# Design review: a minibinder against a helix-turn-helix protein

The binder covers a largely basic surface of its target, a helix-turn-helix protein. Lysines and arginines project from the target's helices, alongside exposed leucines and valine, a few neutral polar groups and a loop aspartate. The starting design is a helical minibinder of 82 residues.

Target sequence: MLRCVFIKLREVHIDTDSMLRYDYKEFSAALGKRVKLMRKERGLTLRALVVQHGFHLTQIQRIEKGDGVSVPTLLRIAEVFQIPVEKLIAGLGLVEGGGSRSKSSKK

Starting design: PRELRDAIRNLALRNYLEILDVSEAALDRIDEVTGGDDPRVDRMRKRAFDRYDEAYRRGDKLAGAREYGRTLLSILEEVESQ

Modelled complex:
Amino acid sequence: MLRCVFIKLREVHIDTDSMLRYDYKEFSAALGKRVKLMRKERGLTLRALVVQHGFHLTQIQRIEKGDGVSVPTLLRIAEVFQIPVEKLIAGLGLVEGGGSRSKSSKK
Amino acid sequence: PRELRDAIRNLALRNYLEILDVSEAALDRIDEVTGGDDPRVDRMRKRAFDRYDEAYRRGDKLAGAREYGRTLLSILEEVESQ
């Protein structure tokens, strides 16, 4: 039954047995860590991203701290790293109870 | 942390690009001290980002970067003092 309808008046609760659930806070935090790792692996400083790729000072720092990202900026980051955006965001944000079964049904 | 605070203070009279490098180090240090998950720190940090963005929109990139650096120093002092 629709228990989620009553919960939405106070705050969002992720209370489901569904296989596919995302948590945006978890997604944003993990993305931030991944972006920082990939940037450091490539030897890219924040200065380089600002000067060579047109980012603003706080854009990258906001993302790396897990504050979220707009889709256009996400695509720009993927272009800087020269990877498909799906690889950049692979596996992020899935709720622990659901993620382990999403891909194993084929093999 | 005193050497980092001195570096931020010294860059307040220098150029925008050097502040980028120091601000990266300052946020890394704040994360190290707090473990990276402190709601009070998150509020202060987001305000620092917002203040910089406002100064940037006014065309005050250097002044905005200096204010941003001072704000990061204030956050670091707060978390190290408990």

Every structure and binding outcome described here is a computed prediction, with no experimental measurement behind it.

## 1. R45N

Binder Arg45, in helix 2, forms a salt bridge with target Asp67 but also lies against the like-charged target Lys65. Changing it to asparagine leaves predicted affinity about the same. Asn45 still touches Lys65, while the Asp67 bridge and one from binder Asp31 to Lys65 disappear. Relief from repulsion may offset those losses. The starting sequence remains the working design.

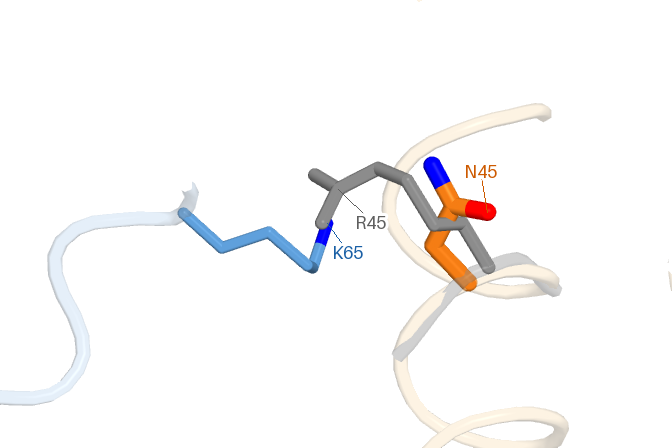
R45N beside target Lys65, with the old binder laid onto the new pose, the old side chain gray, the new one orange and the target residue blue. The close-ups each come from a single predicted structure, whose polar contacts are dashed; a bond that most other predictions lack is treated as absent in the text.

## 2. K46S

Binder Lys46, next along helix 2, rests against target Asp67. With serine here, the candidate is neither a better nor a poorer predicted binder and is set aside. Ser46 only grazes target Arg62 and Lys65, which suggests that the lysine's contact adds little.

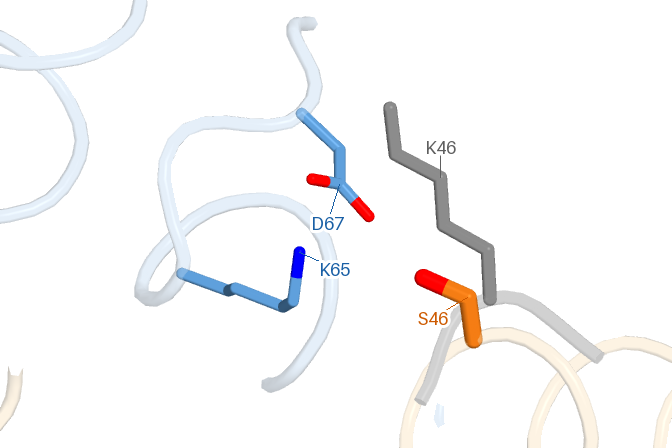
K46S with target Lys65 and Asp67.

## 3. F49L

The ring of binder Phe49, in helix 2, lies across target Thr58, Gln61 and Arg62. Leucine makes no appreciable difference to predicted binding and is not kept. It loses Gln61 but retains the other contacts and adds a backbone hydrogen bond to Arg62, as salt bridges rearrange elsewhere. A branched hydrophobic side chain seems an adequate substitute here.

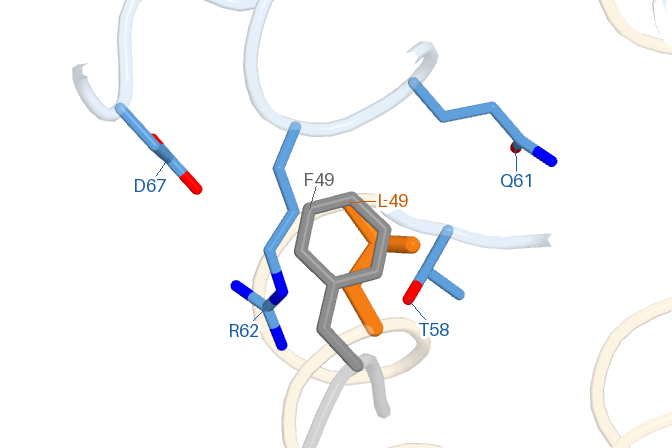
F49L with target Thr58, Gln61, Arg62 and Asp67.

## 4. Y56T

Binder Tyr56, in helix 2, leans on target His56 and hydrogen-bonds to it. Predicted affinity holds roughly level with threonine, and the working design is unchanged. The shorter residue makes no lasting contact with the target, so the histidine interaction appears dispensable.

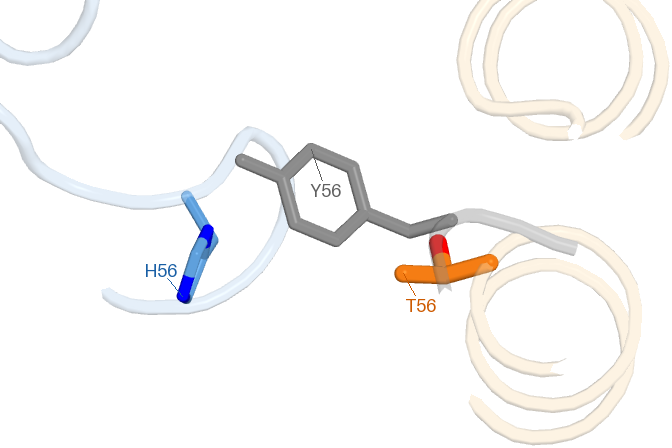
Y56T with target His56.

## 5. E24L

Binder Glu24, in helix 1, forms salt bridges with target Arg39 and Lys40 and touches target Leu46. Leucine makes the candidate a far poorer predicted binder, and it is dropped. No reliable bound arrangement emerges, probably because a nonpolar side chain leaves those basic residues without their partner.

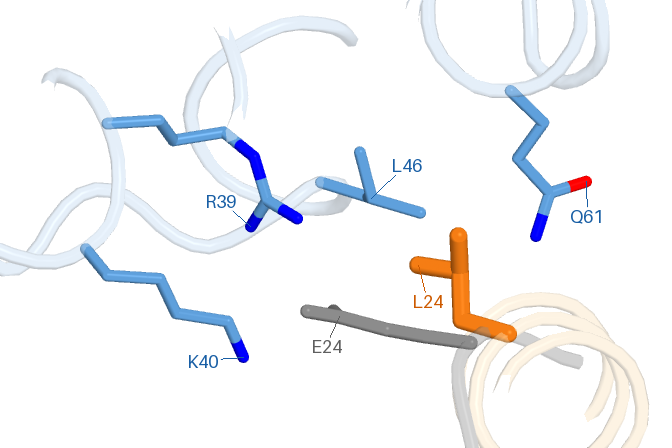
E24L overlaid on the earlier design's pose, with target Arg39, Lys40, Leu46 and Gln61.

## 6. D53I

In helix 2, binder Asp53 hydrogen-bonds to target Thr58 and pairs with target Arg62. Predicted affinity falls sharply with isoleucine, so aspartate stays. The binder's placement becomes uncertain. Isoleucine supplies neither the charge nor the side-chain hydrogen bond, which is the likely cause.

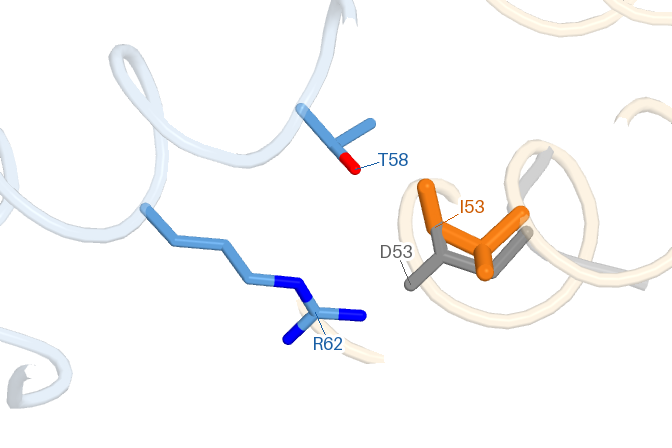
D53I overlaid on the earlier design's pose, with target Thr58 and Arg62.

## 7. D28W

Binder Asp28, a turn beyond Glu24 in helix 1, forms a salt bridge with target Lys36. Tryptophan is predicted to weaken binding greatly and is discarded. The complex is too uncertain for its contacts to be read. Lost charge, added bulk or both could be responsible.

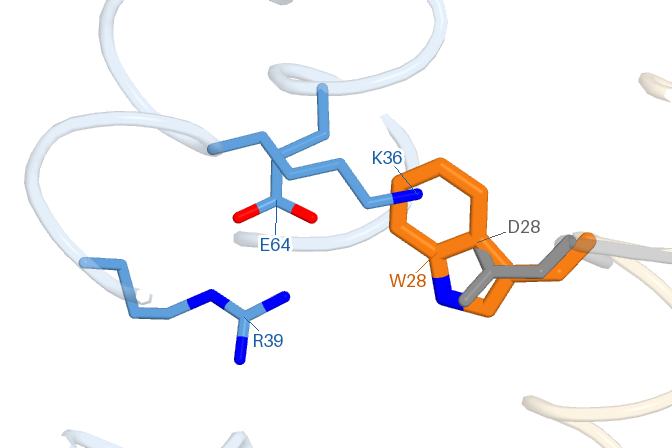
D28W overlaid on the earlier design's pose, with target Lys36, Arg39 and Glu64.

## 8. Y56H

This edit puts histidine in place of binder Tyr56, the hydrogen-bonding partner of target His56. Predicted binding is essentially unchanged, and tyrosine stays. The new ring preserves both the contact and the hydrogen bond. Since threonine fares similarly with neither, the position seems permissive.

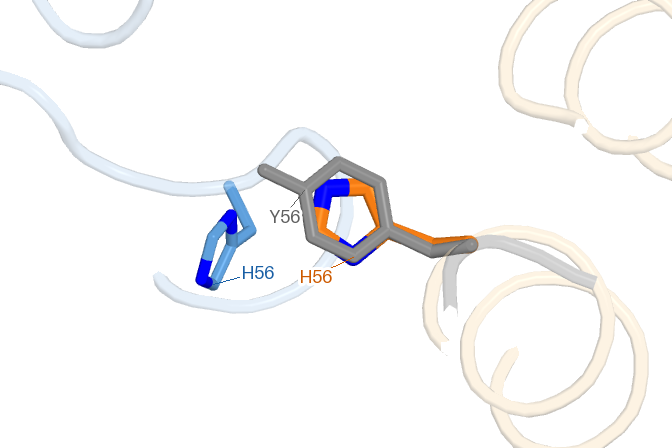
The binder's Y56H edit with target His56.

## 9. E24W

Tryptophan now replaces binder Glu24, which pairs with target Arg39 and Lys40 beside target Leu46. Predicted affinity falls steeply, and the edit is dropped. As with leucine, there is no trustworthy model of the complex. Hydrophobic residues of quite different size share this result, pointing to the lost carboxylate as the cause.

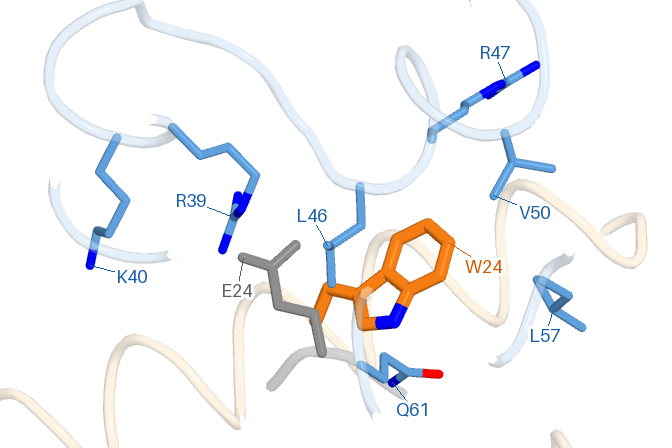
E24W with target Arg39, Lys40, Leu46, Arg47, Val50, Leu57 and Gln61.

## 10. Y68E

Binder Tyr68 reaches from helix 3 to target Leu57 and Gln61, hydrogen-bonding to the latter. Glutamate gives a poorer predicted binder and is not adopted. Glu68 still touches Leu57 but bonds to target Thr58 instead, and salt bridges to target Lys36 and Lys65 are lost elsewhere. This uncharged patch probably suits an aromatic ring better than an acid.

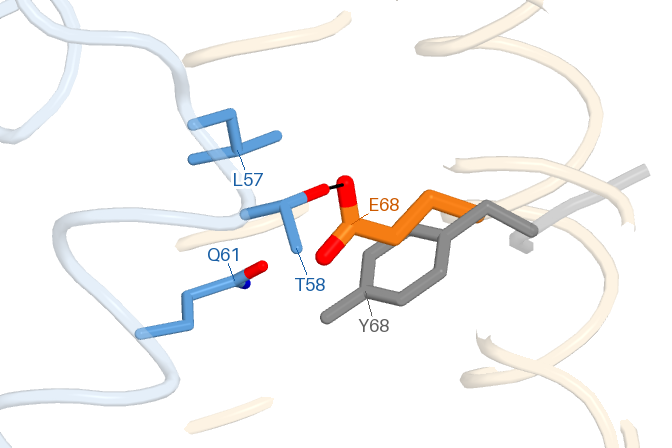
Y68E with target Leu57, Thr58 and Gln61.

## 11. K46R

Binder Lys46 touches target Asp67 without forming a salt bridge. Arginine in its place is predicted to strengthen binding. Arg46 does form the bridge, plausibly because its longer reach and broad guanidinium group engage the carboxylate as neither lysine nor serine does. K46R enters the working design.

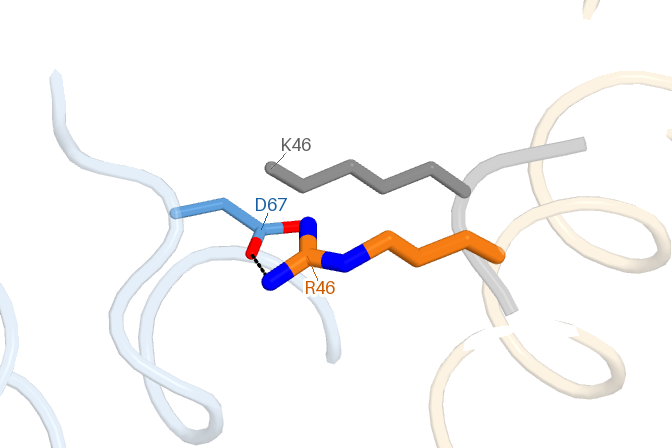
K46R with target Asp67.

## 12. K61I

Binder Lys61, in helix 3, has no persistent contact with the target. Predicted affinity rises with isoleucine, and K61I joins K46R in the working design. Ile61 also stays off the interface, although binder Ser23 gains a backbone hydrogen bond to target Gln61 and binder Leu27 now meets target Lys65. The edit may act indirectly, through how the binder's helices settle.

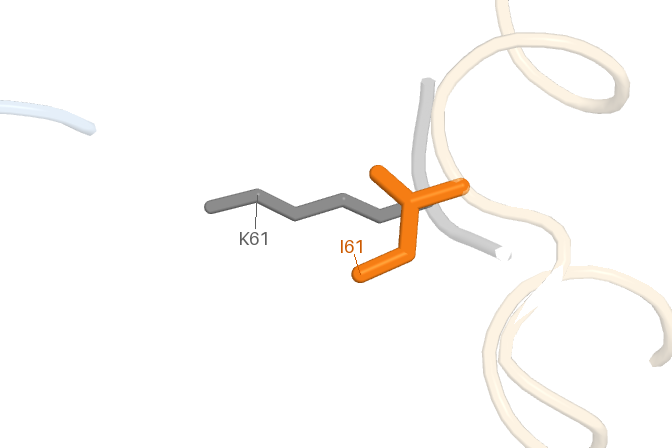
K61I, with no target residue near enough to draw.

## 13. Y52W

Binder Tyr52, in helix 2, sits against target Leu57 and Thr58. The tryptophan candidate is a much poorer predicted binder and goes no further. It cannot be placed on the target with confidence, perhaps because the larger indole does not fit the space that tyrosine fills.

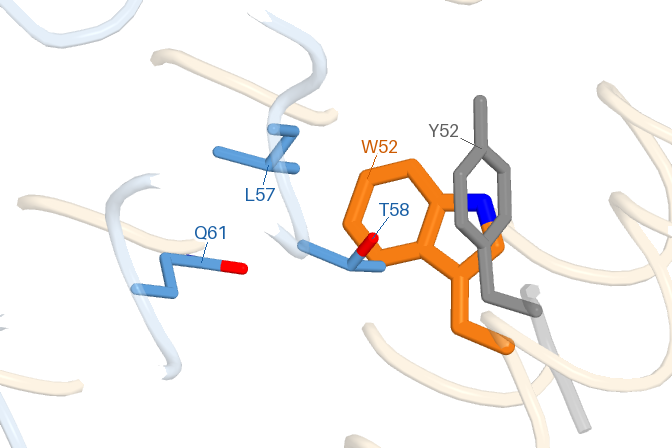
Y52W with target Leu57, Thr58 and Gln61.

## 14. L17A

Binder Leu17, in helix 1, lies against target Arg47 and makes a backbone hydrogen bond to it. Trimming it to alanine leaves predicted affinity about where it was, and leucine is retained. Ala17 still touches Arg47, without the hydrogen bond, so a large side chain appears unnecessary.

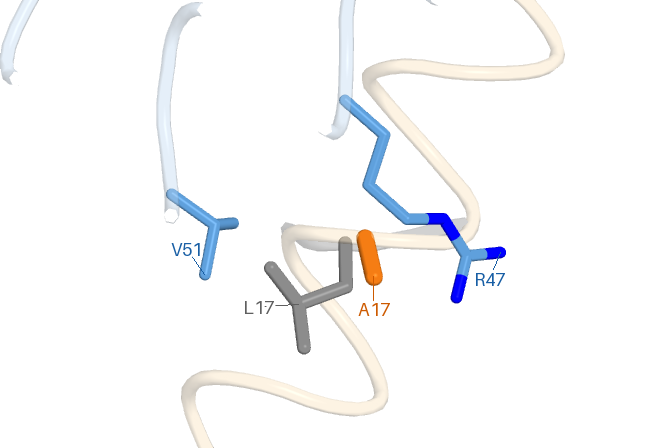
L17A with target Arg47 and Val51.

## 15. D60L

Binder Asp60 occupies the loop before helix 3 and has no regular partner on the target. Leucine here yields a better predicted binder, and D60L is carried forward with K46R and K61I. Leu60 makes no lasting target contact either, so the contacts do not explain the gain.

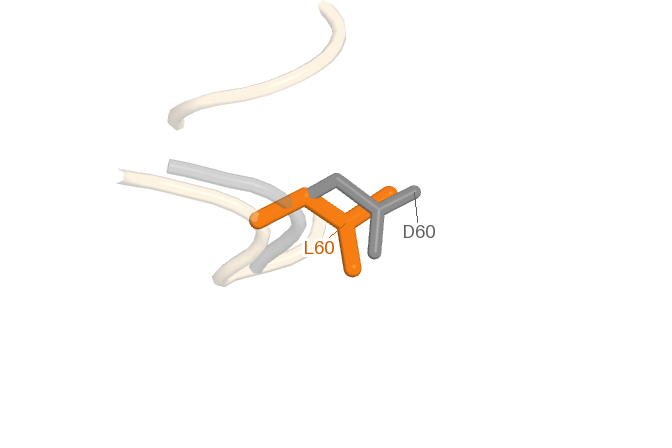
D60L, with no target residue within drawing range.

## 16. F49M

Methionine replaces binder Phe49, whose ring spans target Thr58, Gln61 and Arg62. The edit is predicted to weaken binding and is left out. Met49 reaches the same residues and adds a backbone hydrogen bond to Arg62. Among other shifts, however, helix 1 loses links to target Lys36, Gln61 and Lys65. Leucine is tolerated in the starting design, so the cost may come from methionine's shape or flexibility more than from losing the ring.

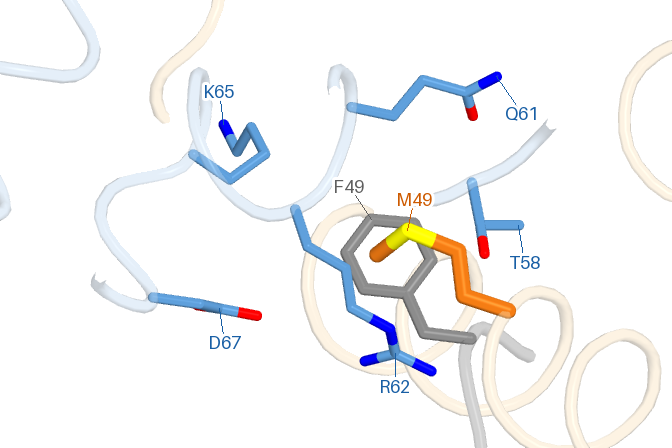
F49M with target Thr58, Gln61, Arg62, Lys65 and Asp67.

## 17. Y52F

This edit removes the hydroxyl from binder Tyr52, which rests on target Leu57 and Thr58. Predicted affinity falls, and tyrosine stays. Phe52 touches the same residues, leaving the loss unexplained by contacts. Taken with the tryptophan result, it suggests that both tyrosine's size and its polar tip matter.

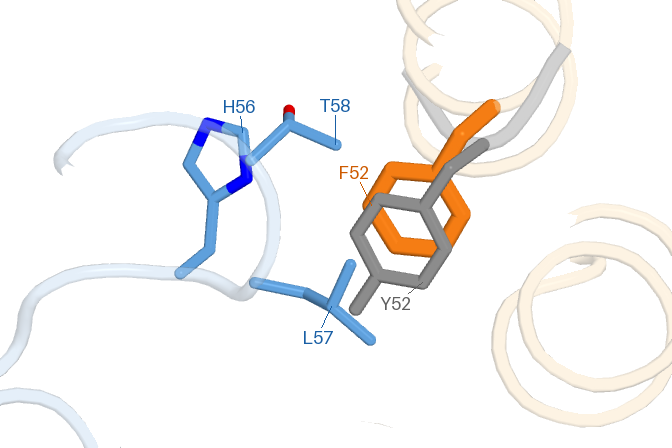
Y52F with target His56, Leu57 and Thr58.

## 18. I61K

Binder Ile61, off the interface in helix 3, reverts to lysine, this time with Leu60 beside it. Predicted binding stays about the same, and the working design keeps isoleucine. The restored lysine finds no steady target partner. The earlier benefit of isoleucine may depend on context, fading once the neighboring residue is hydrophobic.

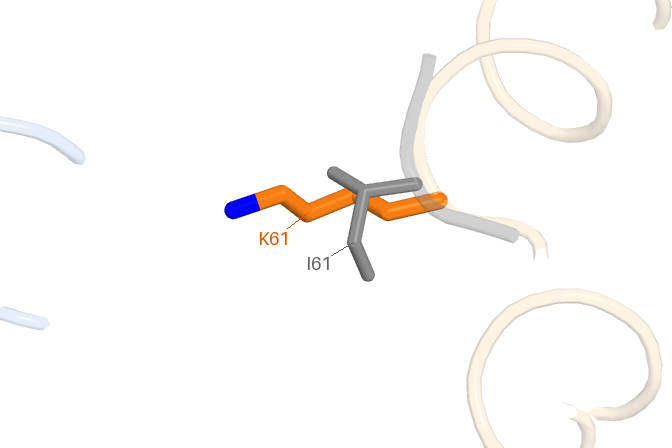
I61K, with no target residue close enough to show.

## The final design and what the target wants

The best design carries K46R, D60L and K61I. It is a far better predicted binder than the start, and its interface is modelled with confidence.

Final design: PRELRDAIRNLALRNYLEILDVSEAALDRIDEVTGGDDPRVDRMRRRAFDRYDEAYRRGLILAGAREYGRTLLSILEEVESQ

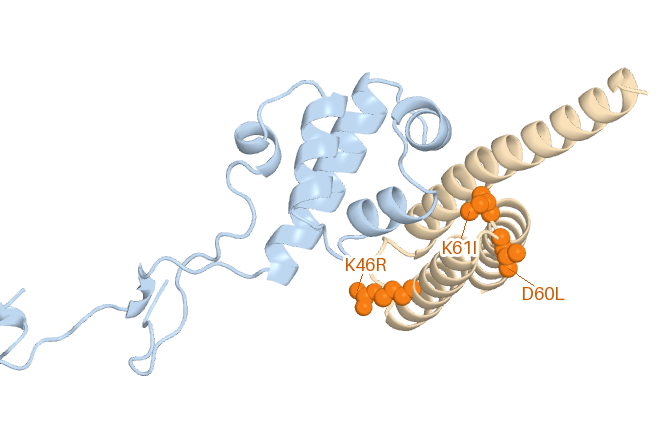
The whole final complex, with the target pale blue, the binder pale orange and the side chains from K46R, D60L and K61I as orange spheres.

The predictions favor acidic side chains opposite the target's basic ones. Binder Glu24 pairs with target Arg39 and Lys40, binder Asp28 with target Lys36 and Lys40, and binder Asp53 with target Arg62 while hydrogen-bonding to Thr58. The binder's Asp21, Asp31 and Asp50 add further salt bridges, though no edit tests them. Opposite target Asp67, arginine is preferred at binder position 46.

Over target Leu57, Thr58 and Gln61, the predictions favor tyrosines at binder positions 52 and 68 and phenylalanine at 49, where leucine is a plausible alternative. Binder positions 17, 45 and 56 tolerate the smaller residues tried. Hydrophobic residues at 60 and 61 help predicted binding without steady target contact, although Ile61 seems optional once Leu60 is present.

The predictions argue against replacing binder Glu24, Asp28 or Asp53 with hydrophobic residues, enlarging Tyr52 or removing its hydroxyl, and placing methionine at 49 or glutamate at 68.